A protein surface that mixes clustered positive charges with exposed hydrocarbon poses an awkward chemical problem. A partner has to compete with water for the charged groups while fitting closely against the greasy ones. Such a site was the subject here, on ribosome-binding factor A from Myxococcota, and the binder was a nanobody. Every structure and effect described was computed, and none was confirmed by experiment.

Target sequence: MSEGRRARRVAELLRMHVTQLIARELGDPSLDALVITTVDVPDDLSIARIGVRLMVGDDDDKARKRSLRSLHRASGRLRRMLAPRLELRRVPELSFSYDTGHDAERRVEELLEEIHAESPED

Starting nanobody: QVQLVESGGGLVQAGGSLRLSCVVSGSVPSHPFMGWYRQAPGKQRELVAAILSRGSPIYVDSVKGRFTISKDNAKKTVYLQMNSLKPEDTADYFCNLLDMSSDDDDVWGQGTQVTVSS

The predicted pose of the binder on its target:
């Protein structure tokens, strides 16, 4: 269902570009501690489902909502900046959600990050 | 058929430099993704750097400022200049080519080992 090589490459590129655009181009302090944890793109490239988390400080509901609101407001600008970087005919719609269901996986990932710093691949 | 041949790996002291090359034999697609990935033992393969058809590069944050990806279209070659190497850069490095305009499978090289000693 979702295994196209192209969709996987688009997801990888989106993860890298969006991470860097948030850090360098948006200038929004509510996004300073934000990291992208997952990117899922279906084969038709219609949408990119992007999971995010706050890495530093309190992970409370107010901070989560502020971050998602900022990303939502920036989504059009992000897509415009992504278009030339992806070199695709179609830039996926961006759908941001807070990654709350990864607490167990995150714990495993944190242990594995000491091991896997050399070769993550989604 | 299209093949990718990497070269330039080896053993180097921390702080040193290496330049990896990836030569494409055969036809380069019109909308290529060309990337360098790395994989350490027991780890998942990770994208390190990529360059698209119009030449804009992207890097994973852990190598930014130290590594430079570039390409020479006339030679059908992609380079990864690796400076200020650290032991955590030790891995097998693989070149990847994908046609972003089609559903064809990507092509991988056989890899070149980079070992950075402390």
């Amino acid at each position: 269902m979702s295994e196209g090589r192209r969709a996987r490459r688009v997801a990888e590129l989106l993860r890298m570009h969006v991470t860097q655009l948030i850090a360098r181009e948006l200038g929004d302090p509510s996004l300073d501690a934000l990291v992208i944890t997952t990117v899922d793109v279906p084969d038709d490239l219609s949408i990119a489902r992007i999971g995010v988390r706050l890495m530093v400080g309190d992970d409370d509901d107010k901070a989560r909502k502020r971050s998602l609101r900022s990303l939502h407001r920036a989504s059009g600008r992000l897509r415009r900046m992504l278009a030339p970087r992806l070199e695709l005919r179609r830039v996926p719609e961006l759908s941001f959600s807070y990654d709350t269901g990864h607490d167990a996986e995150r714990r495993v990932e944190e242990l594995l990050e000491e091991i896997h710093a050399e070769s993550p691949e989604d | 058929q299209v093949q990718l041949v990497e070269s330039g790996g080896g053993l180097v002291q921390a702080g040193g430099s290496l330049r990896l090359s990836c030569v494409v034999s055969g036809s380069v697609p019109s909308h290529p993704f060309m990337g360098w990935y790395r994989q350490a033992p027991g780890k998942q393969r990770e994208l390190v750097a990529a360059i698209l058809s119009r030449g804009s590069p992207i890097y994973v944050d852990s190598v930014k400022g130290r590594f430079t990806i570039s390409k020479d279209n006339a030679k059908k070659t992609v380079y990864l200049q690796m400076n200020s190497l650290k032991p955590e850069d030790t891995a097998d490095y693989f070149c990847n080519l994908l046609d972003m305009s089609s559903d064809d499978d990507d092509v991988w090289g056989q890899g070149t080992q980079v070992t950075v000693s402390s």

Residues are numbered sequentially along each chain, without an antibody numbering scheme. On the target, a helical stretch presented Arg5, Arg6, Arg8 and Arg9, followed by Glu12, Leu13, Met16, His17 and Gln20. The site also took in Pro84, Arg85 and Leu86 at the end of another helix, and the loop residues Glu87 and Leu88. The nanobody met the arginines mainly with CDR3 and the region around Glu87 with CDR2. Each step was compared with the baseline, the best design up to that point.

Modeling suggested that, upon changing Leu52 to Phe and Ile58 to Leu in CDR2, the binder lost much of its affinity. Leu52 had rested against the target's Leu13, Leu86 and Glu87, and Ile58 against its Met16 and His17. The variant could not be placed reliably. Both replacements kept hydrophobic character but altered shape, and either could have spoiled the fit.

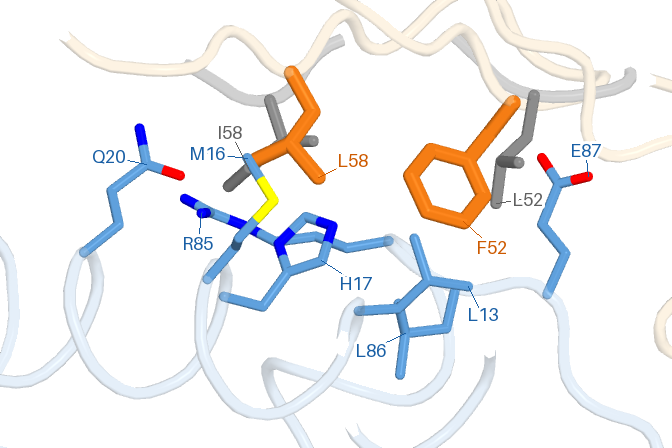
Leu52 to Phe and Ile58 to Leu near the target's Leu13, Met16, His17 and Leu86, with old side chains gray, new ones orange and target residues blue. Dashes in these pictures mark polar contacts in a single prediction; a bond that most other predictions lack is treated as absent in the text.

With Ser53 to Ala in CDR2 and Leu98 to Gly in CDR3, predicted binding went up. Ala53 gave up the serine's side-chain hydrogen bond to the target's Glu87 but kept the backbone one. Leu98 had lain against the target's Arg5 and Arg9, whereas glycine made no lasting contact. Elsewhere, the binder's Met100 reached the target's Leu13, and its Gly55 and Ser56 formed hydrogen bonds to Glu87 and Pro84. Removing bulk may have let the loops settle differently, though the two replacements were not separated. Both entered the baseline.

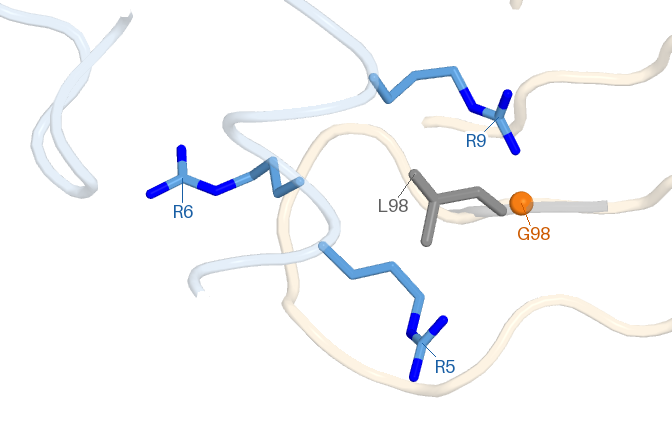
Leu98 to Gly beside the target's Arg5, Arg6 and Arg9.

For Arg54 to Phe and Tyr59 to Leu, both in CDR2, the computed call was that binding stayed flat. Phe54 lay against the target's Glu87 and bonded to it through the backbone, as arginine had, while Leu59 preserved the backbone hydrogen bond to the target's Gln20. Main-chain bonds can survive a change of side chain, which probably explained the tolerance. The baseline was retained.

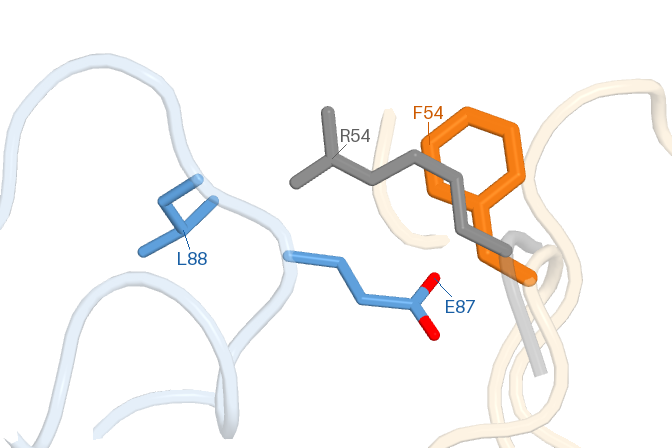
Arg54 to Phe next to the target's Glu87 and Leu88.

There was reason to expect that Leu52 to Ile, on its own, made binding much weaker. Leucine had been touching the target's Leu86 and Glu87, and with isoleucine no dependable complex emerged. The two are isomers, but isoleucine branches right beside the backbone. The position therefore appeared to need a particular shape as well as hydrophobicity.

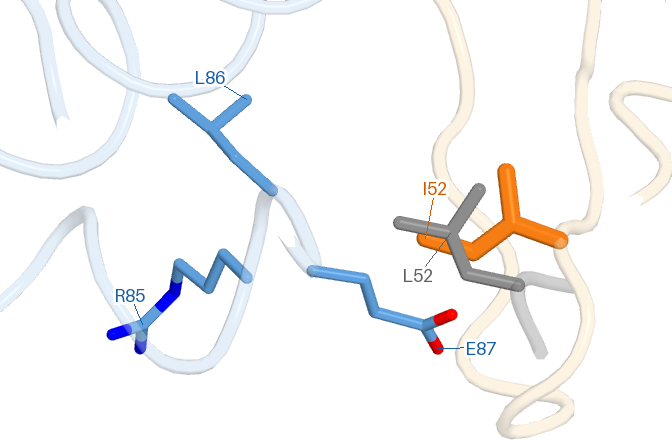
Leu52 to Ile facing the target's Arg85, Leu86 and Glu87.

Between the baseline and a variant changing Phe33 to Asp in CDR1, the better predicted binder was the baseline, by a wide margin. The ring had covered the target's Arg9 and Leu13, and the aspartate variant found no convincing placement. An acid near an arginine can look attractive, but this short one presumably could not replace a broad nonpolar surface.

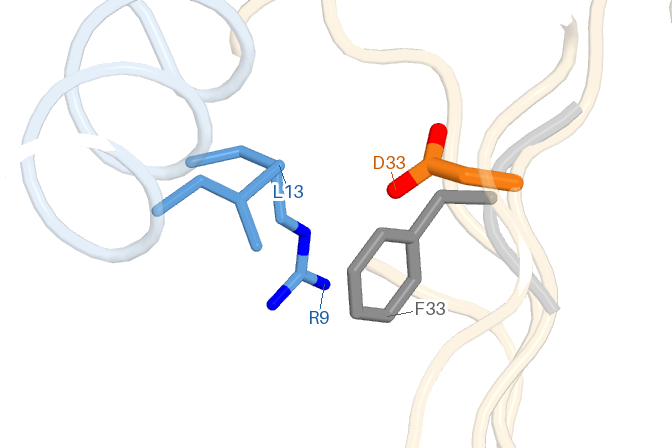
Phe33 to Asp, overlaid on the baseline pose, with the target's Arg9 and Leu13.

Relative to the baseline, Arg54 to Pro in CDR2 with Asn96 to Gly in CDR3 seemed to strongly disfavor the modeled complex. Arg54 had made a backbone hydrogen bond to the target's Glu87, and Asn96 a hydrogen bond to its Arg9. The variant's position was left uncertain. Proline lacks an amide hydrogen and glycine a side chain, so each replacement could have removed a bond.

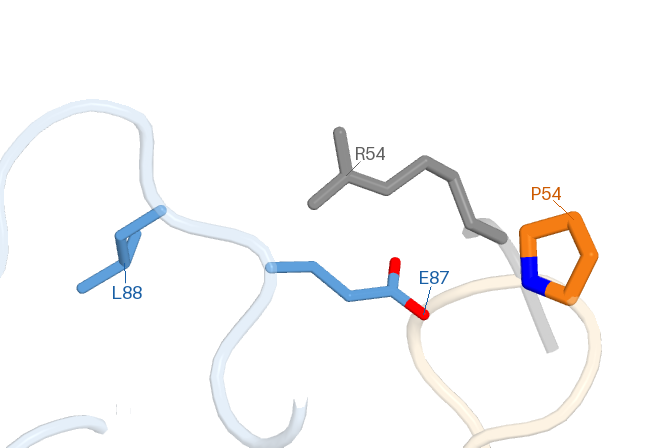
Arg54 to Pro, overlaid on the baseline pose, with the target's Glu87 and Leu88.

When Leu52 went to Tyr and Ile58 to Leu, modeling suggested a steep loss of affinity. The old residues had touched the target's Leu86 and Glu87, and its Met16 and His17, respectively; no trustworthy arrangement was found for the new ones. An aromatic ring may have been too large at 52, but Leu58 had accompanied both aromatic attempts and could have contributed.

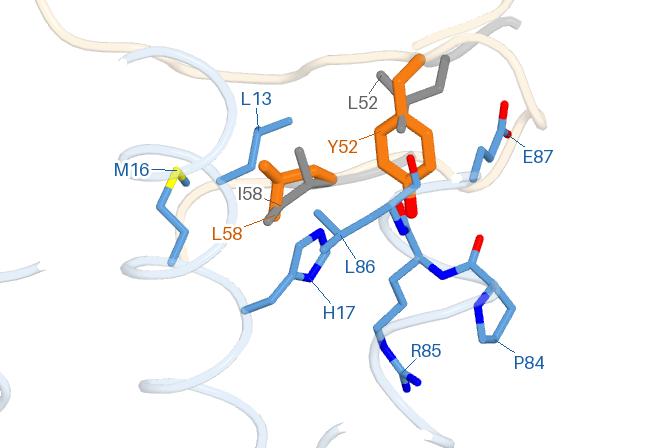
Leu52 to Tyr and Ile58 to Leu, overlaid on the baseline pose, with the target's Met16, His17, Leu86 and Glu87.

On changing Gly55 to Ala and Ile58 to Val in CDR2, computed binding rose. Ala55 kept the backbone bond to the target's Glu87 and added contact with Arg85 and Glu87, while the smaller Val58 still reached the target's Met16 and His17. The binder's Ser56 lost its hydrogen bonds, but its Asp99 gained a backbone bond to the target's Arg9. The added methyl plausibly filled a small space, and valine preserved isoleucine's branching near the backbone. The pair was carried forward.

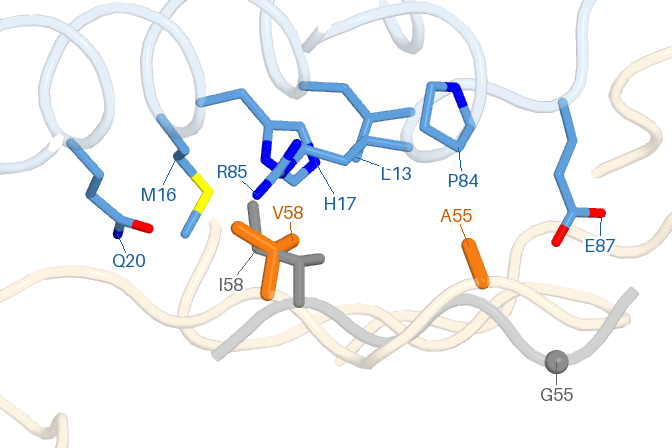
Gly55 to Ala and Ile58 to Val among the target's Met16, His17, Arg85 and Glu87.

The prediction for Phe33 to Trp with Leu52 to Gly was that binding fell sharply. Trp33 touched the target's Leu13 and Leu86 and hydrogen-bonded to the Leu86 backbone, but lacked phenylalanine's contact with Arg9. Gly52 only grazed the target's Glu87, where leucine had rested on both Leu86 and Glu87. Enlarging one residue apparently did not compensate for stripping the other.

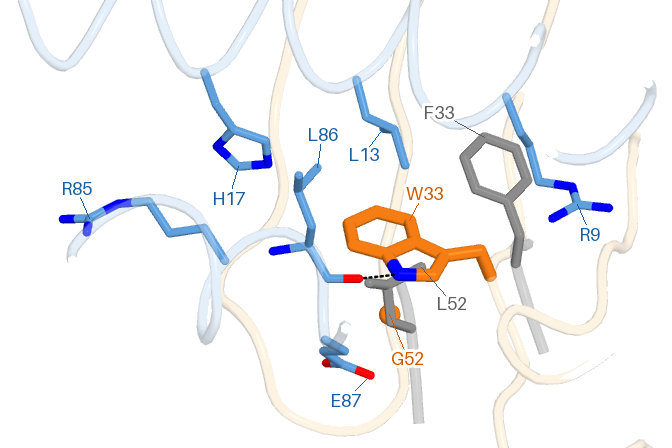
Phe33 to Trp and Leu52 to Gly near the target's Arg9, Leu13, Leu86 and Glu87.

Ser101 to Asp and Ser102 to Thr, in CDR3, were expected to make binding stronger. Ser101 had scarcely reached the target's Arg6, whereas Asp101 formed a backbone hydrogen bond to it. Thr102 kept the serine's backbone bond to the target's Arg9, and the binder's His31 newly engaged Glu87. Extra negative charge may have suited the arginine cluster, although no salt bridge from Asp101 appeared. Both replacements joined the baseline.

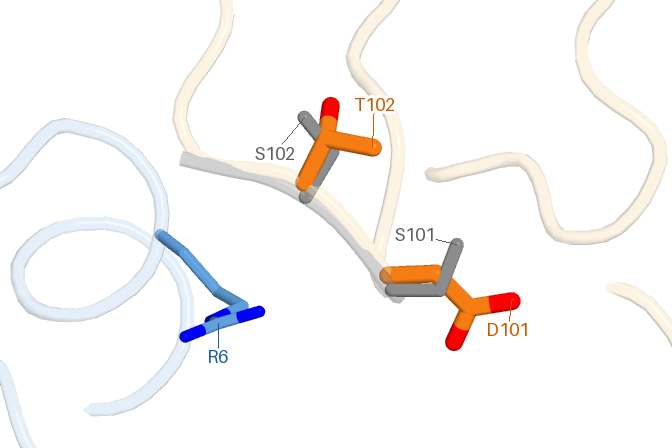
Ser101 to Asp and Ser102 to Thr with the target's Arg6.

Of the baseline and the variant taking Asp105 to Ile in CDR3, the better modeled binder was the variant. Aspartate had formed a salt bridge with the target's Arg5, while isoleucine merely brushed Arg9. The binder's Asp106 now lay against Arg5, and the backbone bond to Arg6 was made by its Met100 instead of Asp101. The contacts of Ile105 did not explain the gain, which may have come from loop rearrangement. It was kept.

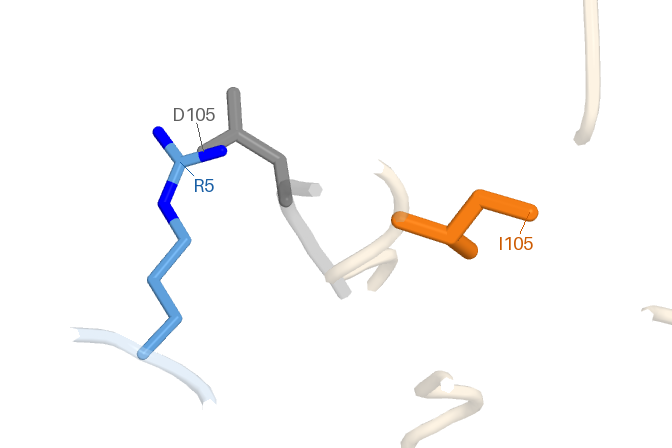
Asp105 to Ile near the target's Arg5.

Phe33 to Glu together with Asp103 to Trp in CDR3 appeared, in the model, to work heavily against complex formation. Phe33 had covered the target's Arg9 and Leu13, and Asp103 had rested on its Arg6 and bonded to that residue's backbone. The variant had no well-defined binding mode. Losing a nonpolar contact and putting a bulky ring at a polar one were both plausible causes.

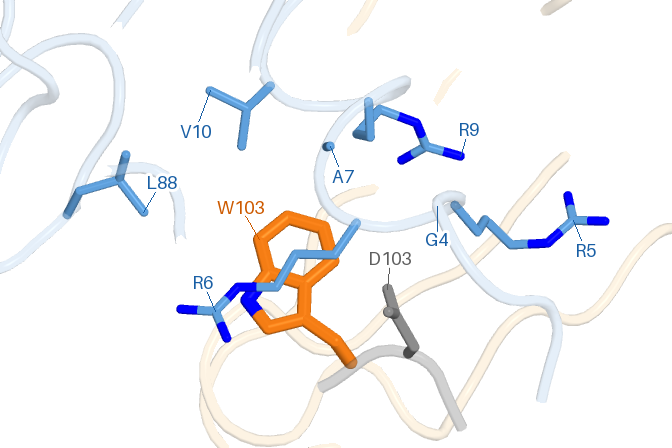
Asp103 to Trp beside the target's Arg5, Arg6 and Arg9.

Upon returning Ala55 to Gly and Gly98 to Leu, the binder was modeled as losing a great deal of affinity. Gly55 retained only the backbone bond to the target's Glu87. Leu98 regained contact with the target's Arg5 and Arg9, but three other interactions vanished: the binder's Asp99 with Arg9, its Met100 with Leu13, and its Asp106 with Arg8. More contact at one position had coincided with less around it.

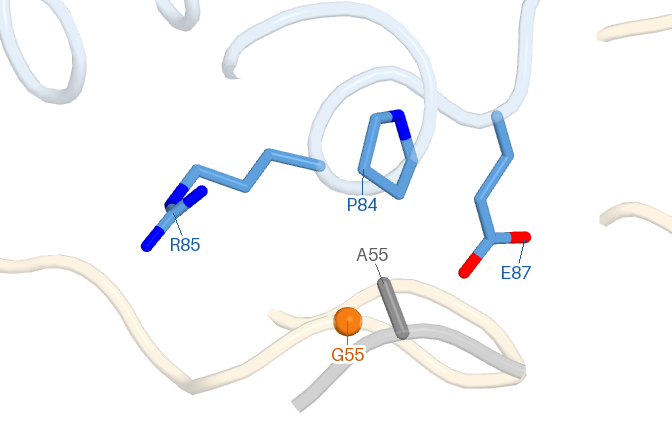
Ala55 to Gly with the target's Pro84, Arg85 and Glu87.

With Gly98 to Leu and Thr102 to Ser, predicted binding dropped a long way. Leucine lay against the target's Arg5, Arg6 and Arg9, where glycine had only skimmed Arg9, and position 102 made little contact either way. The same three interactions of the binder's Asp99, Met100 and Asp106 disappeared, although Ala55 was intact. This pointed to the shared Leu98 as the likely disturbance.

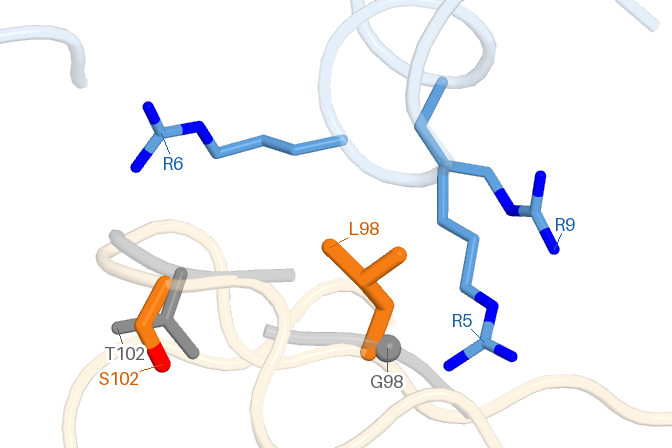
Gly98 to Leu and Thr102 to Ser by the target's Arg5, Arg6 and Arg9.

For Phe33 to Glu alone, the computed verdict was that binding was down. Glutamate formed salt bridges with the target's Arg5 and Arg9 but abandoned its Leu13, and the binder's Asp106 lost its own bridge to Arg9. Glutamate's longer reach may explain why the setback was milder than with aspartate, though the baselines differed. Neither acid matched the ring.

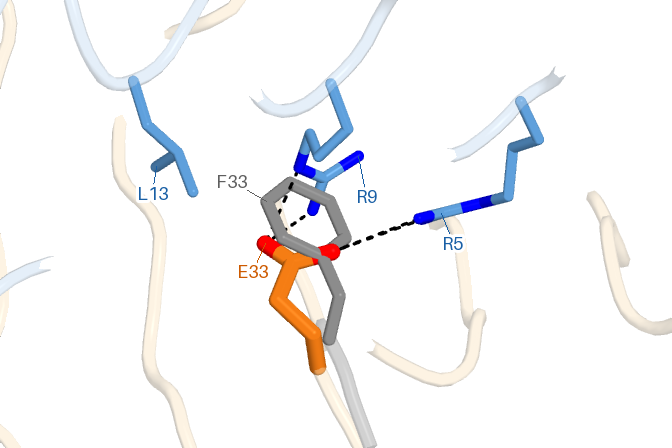
Phe33 to Glu with the target's Arg5, Arg9 and Leu13.

The expectation for Arg54 to Gly with Gly98 to Ile was far weaker binding. Arg54 had bonded to the target's Glu87 through its backbone, and Gly98 had lightly touched Arg9. The variant could not be positioned with any assurance. Bulk at 98 was again a suspect, but glycine at 54 might also have loosened CDR2.

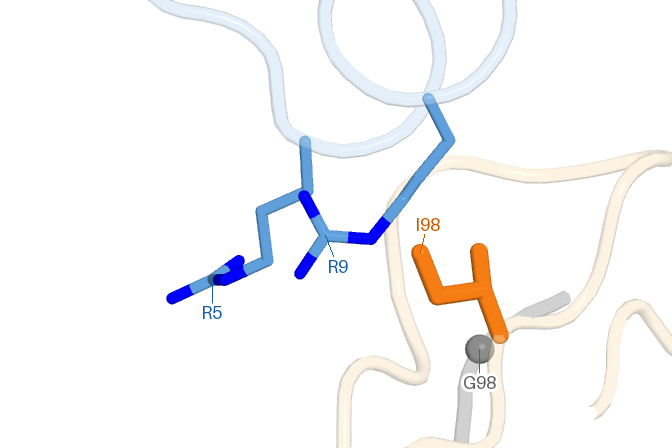
Gly98 to Ile near the target's Arg5 and Arg9.

Set against a variant with Asp103 to Gln and Asp106 to Tyr in CDR3, the baseline was much the better predicted binder. Asp103 had engaged the target's Arg6, and Asp106 had formed salt bridges with its Arg5, Arg8 and Arg9. No reliable complex was obtained without them. Neutralizing both acids probably removed much of the attraction to the cluster, although their shares were unresolved.

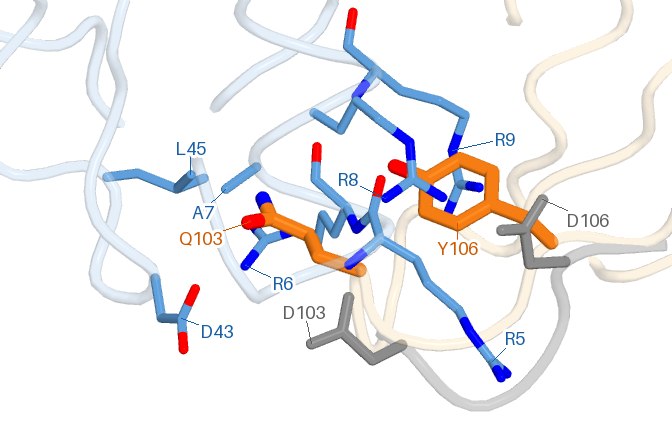
Asp103 to Gln and Asp106 to Tyr, overlaid on the baseline pose, with the target's Arg5, Arg6, Arg8 and Arg9.

Compared with the baseline, Ala55 to Leu with Gly98 to Thr seemed to make the computed complex much less favorable. Leu55 added the target's Leu86 to alanine's contacts, and Thr98 hydrogen-bonded to its Arg9. Yet the binder's Asp99 again lost its bond to Arg9, and its Met100 lost both Arg6 and Leu13. Even a modest side chain at 98 may have displaced the loop, though Leu55 could not be excluded as a cause.

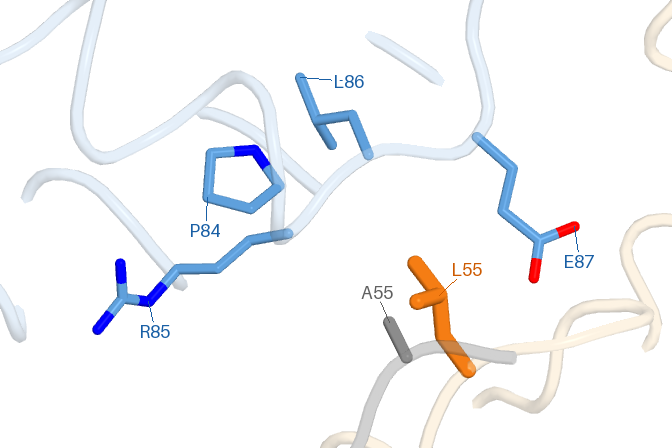
Ala55 to Leu against the target's Arg85, Leu86 and Glu87.

The best design overall was thus the one reached with Asp105 to Ile. It carried Ala53, Ala55, Val58, Gly98, Asp101, Thr102 and Ile105, had a confidently modeled interface, and was predicted to bind far better than the starting nanobody.

Final nanobody: QVQLVESGGGLVQAGGSLRLSCVVSGSVPSHPFMGWYRQAPGKQRELVAAILARASPVYVDSVKGRFTISKDNAKKTVYLQMNSLKPEDTADYFCNLGDMDTDDIDVWGQGTQVTVSS

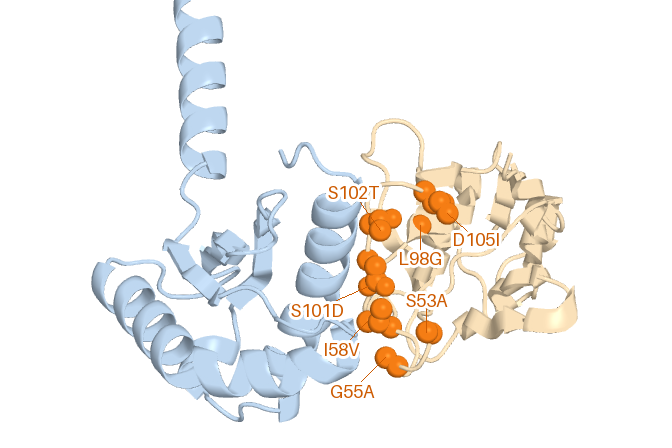
The whole final complex, with the target pale blue, the binder pale orange and side chains that differ from the start as orange spheres.

The predictions favored a binder that covered the target's nonpolar patch with closely fitted side chains: Phe33 over Arg9 and Leu13, Leu52 against Leu13, Leu86 and Glu87, and Val58 on Met16 and His17. They favored a CDR2 that held the target's Glu87 through backbone bonds from positions 53 to 55, with alanine at 53 and 55 and some latitude at 54.

At the target's arginine cluster, they favored well-placed acids at the binder's 103 and 106, while the acid at 105 was better replaced by isoleucine. Glycine was preferred at 98, apparently allowing the binder's Asp99 and Met100 to reach the target. They argued against acids at 33, reshaping Leu52, adding a side chain at 98, and removing the acids at 103 and 106 together. A new contact was a poor bargain when it came at the cost of those its neighbors had made.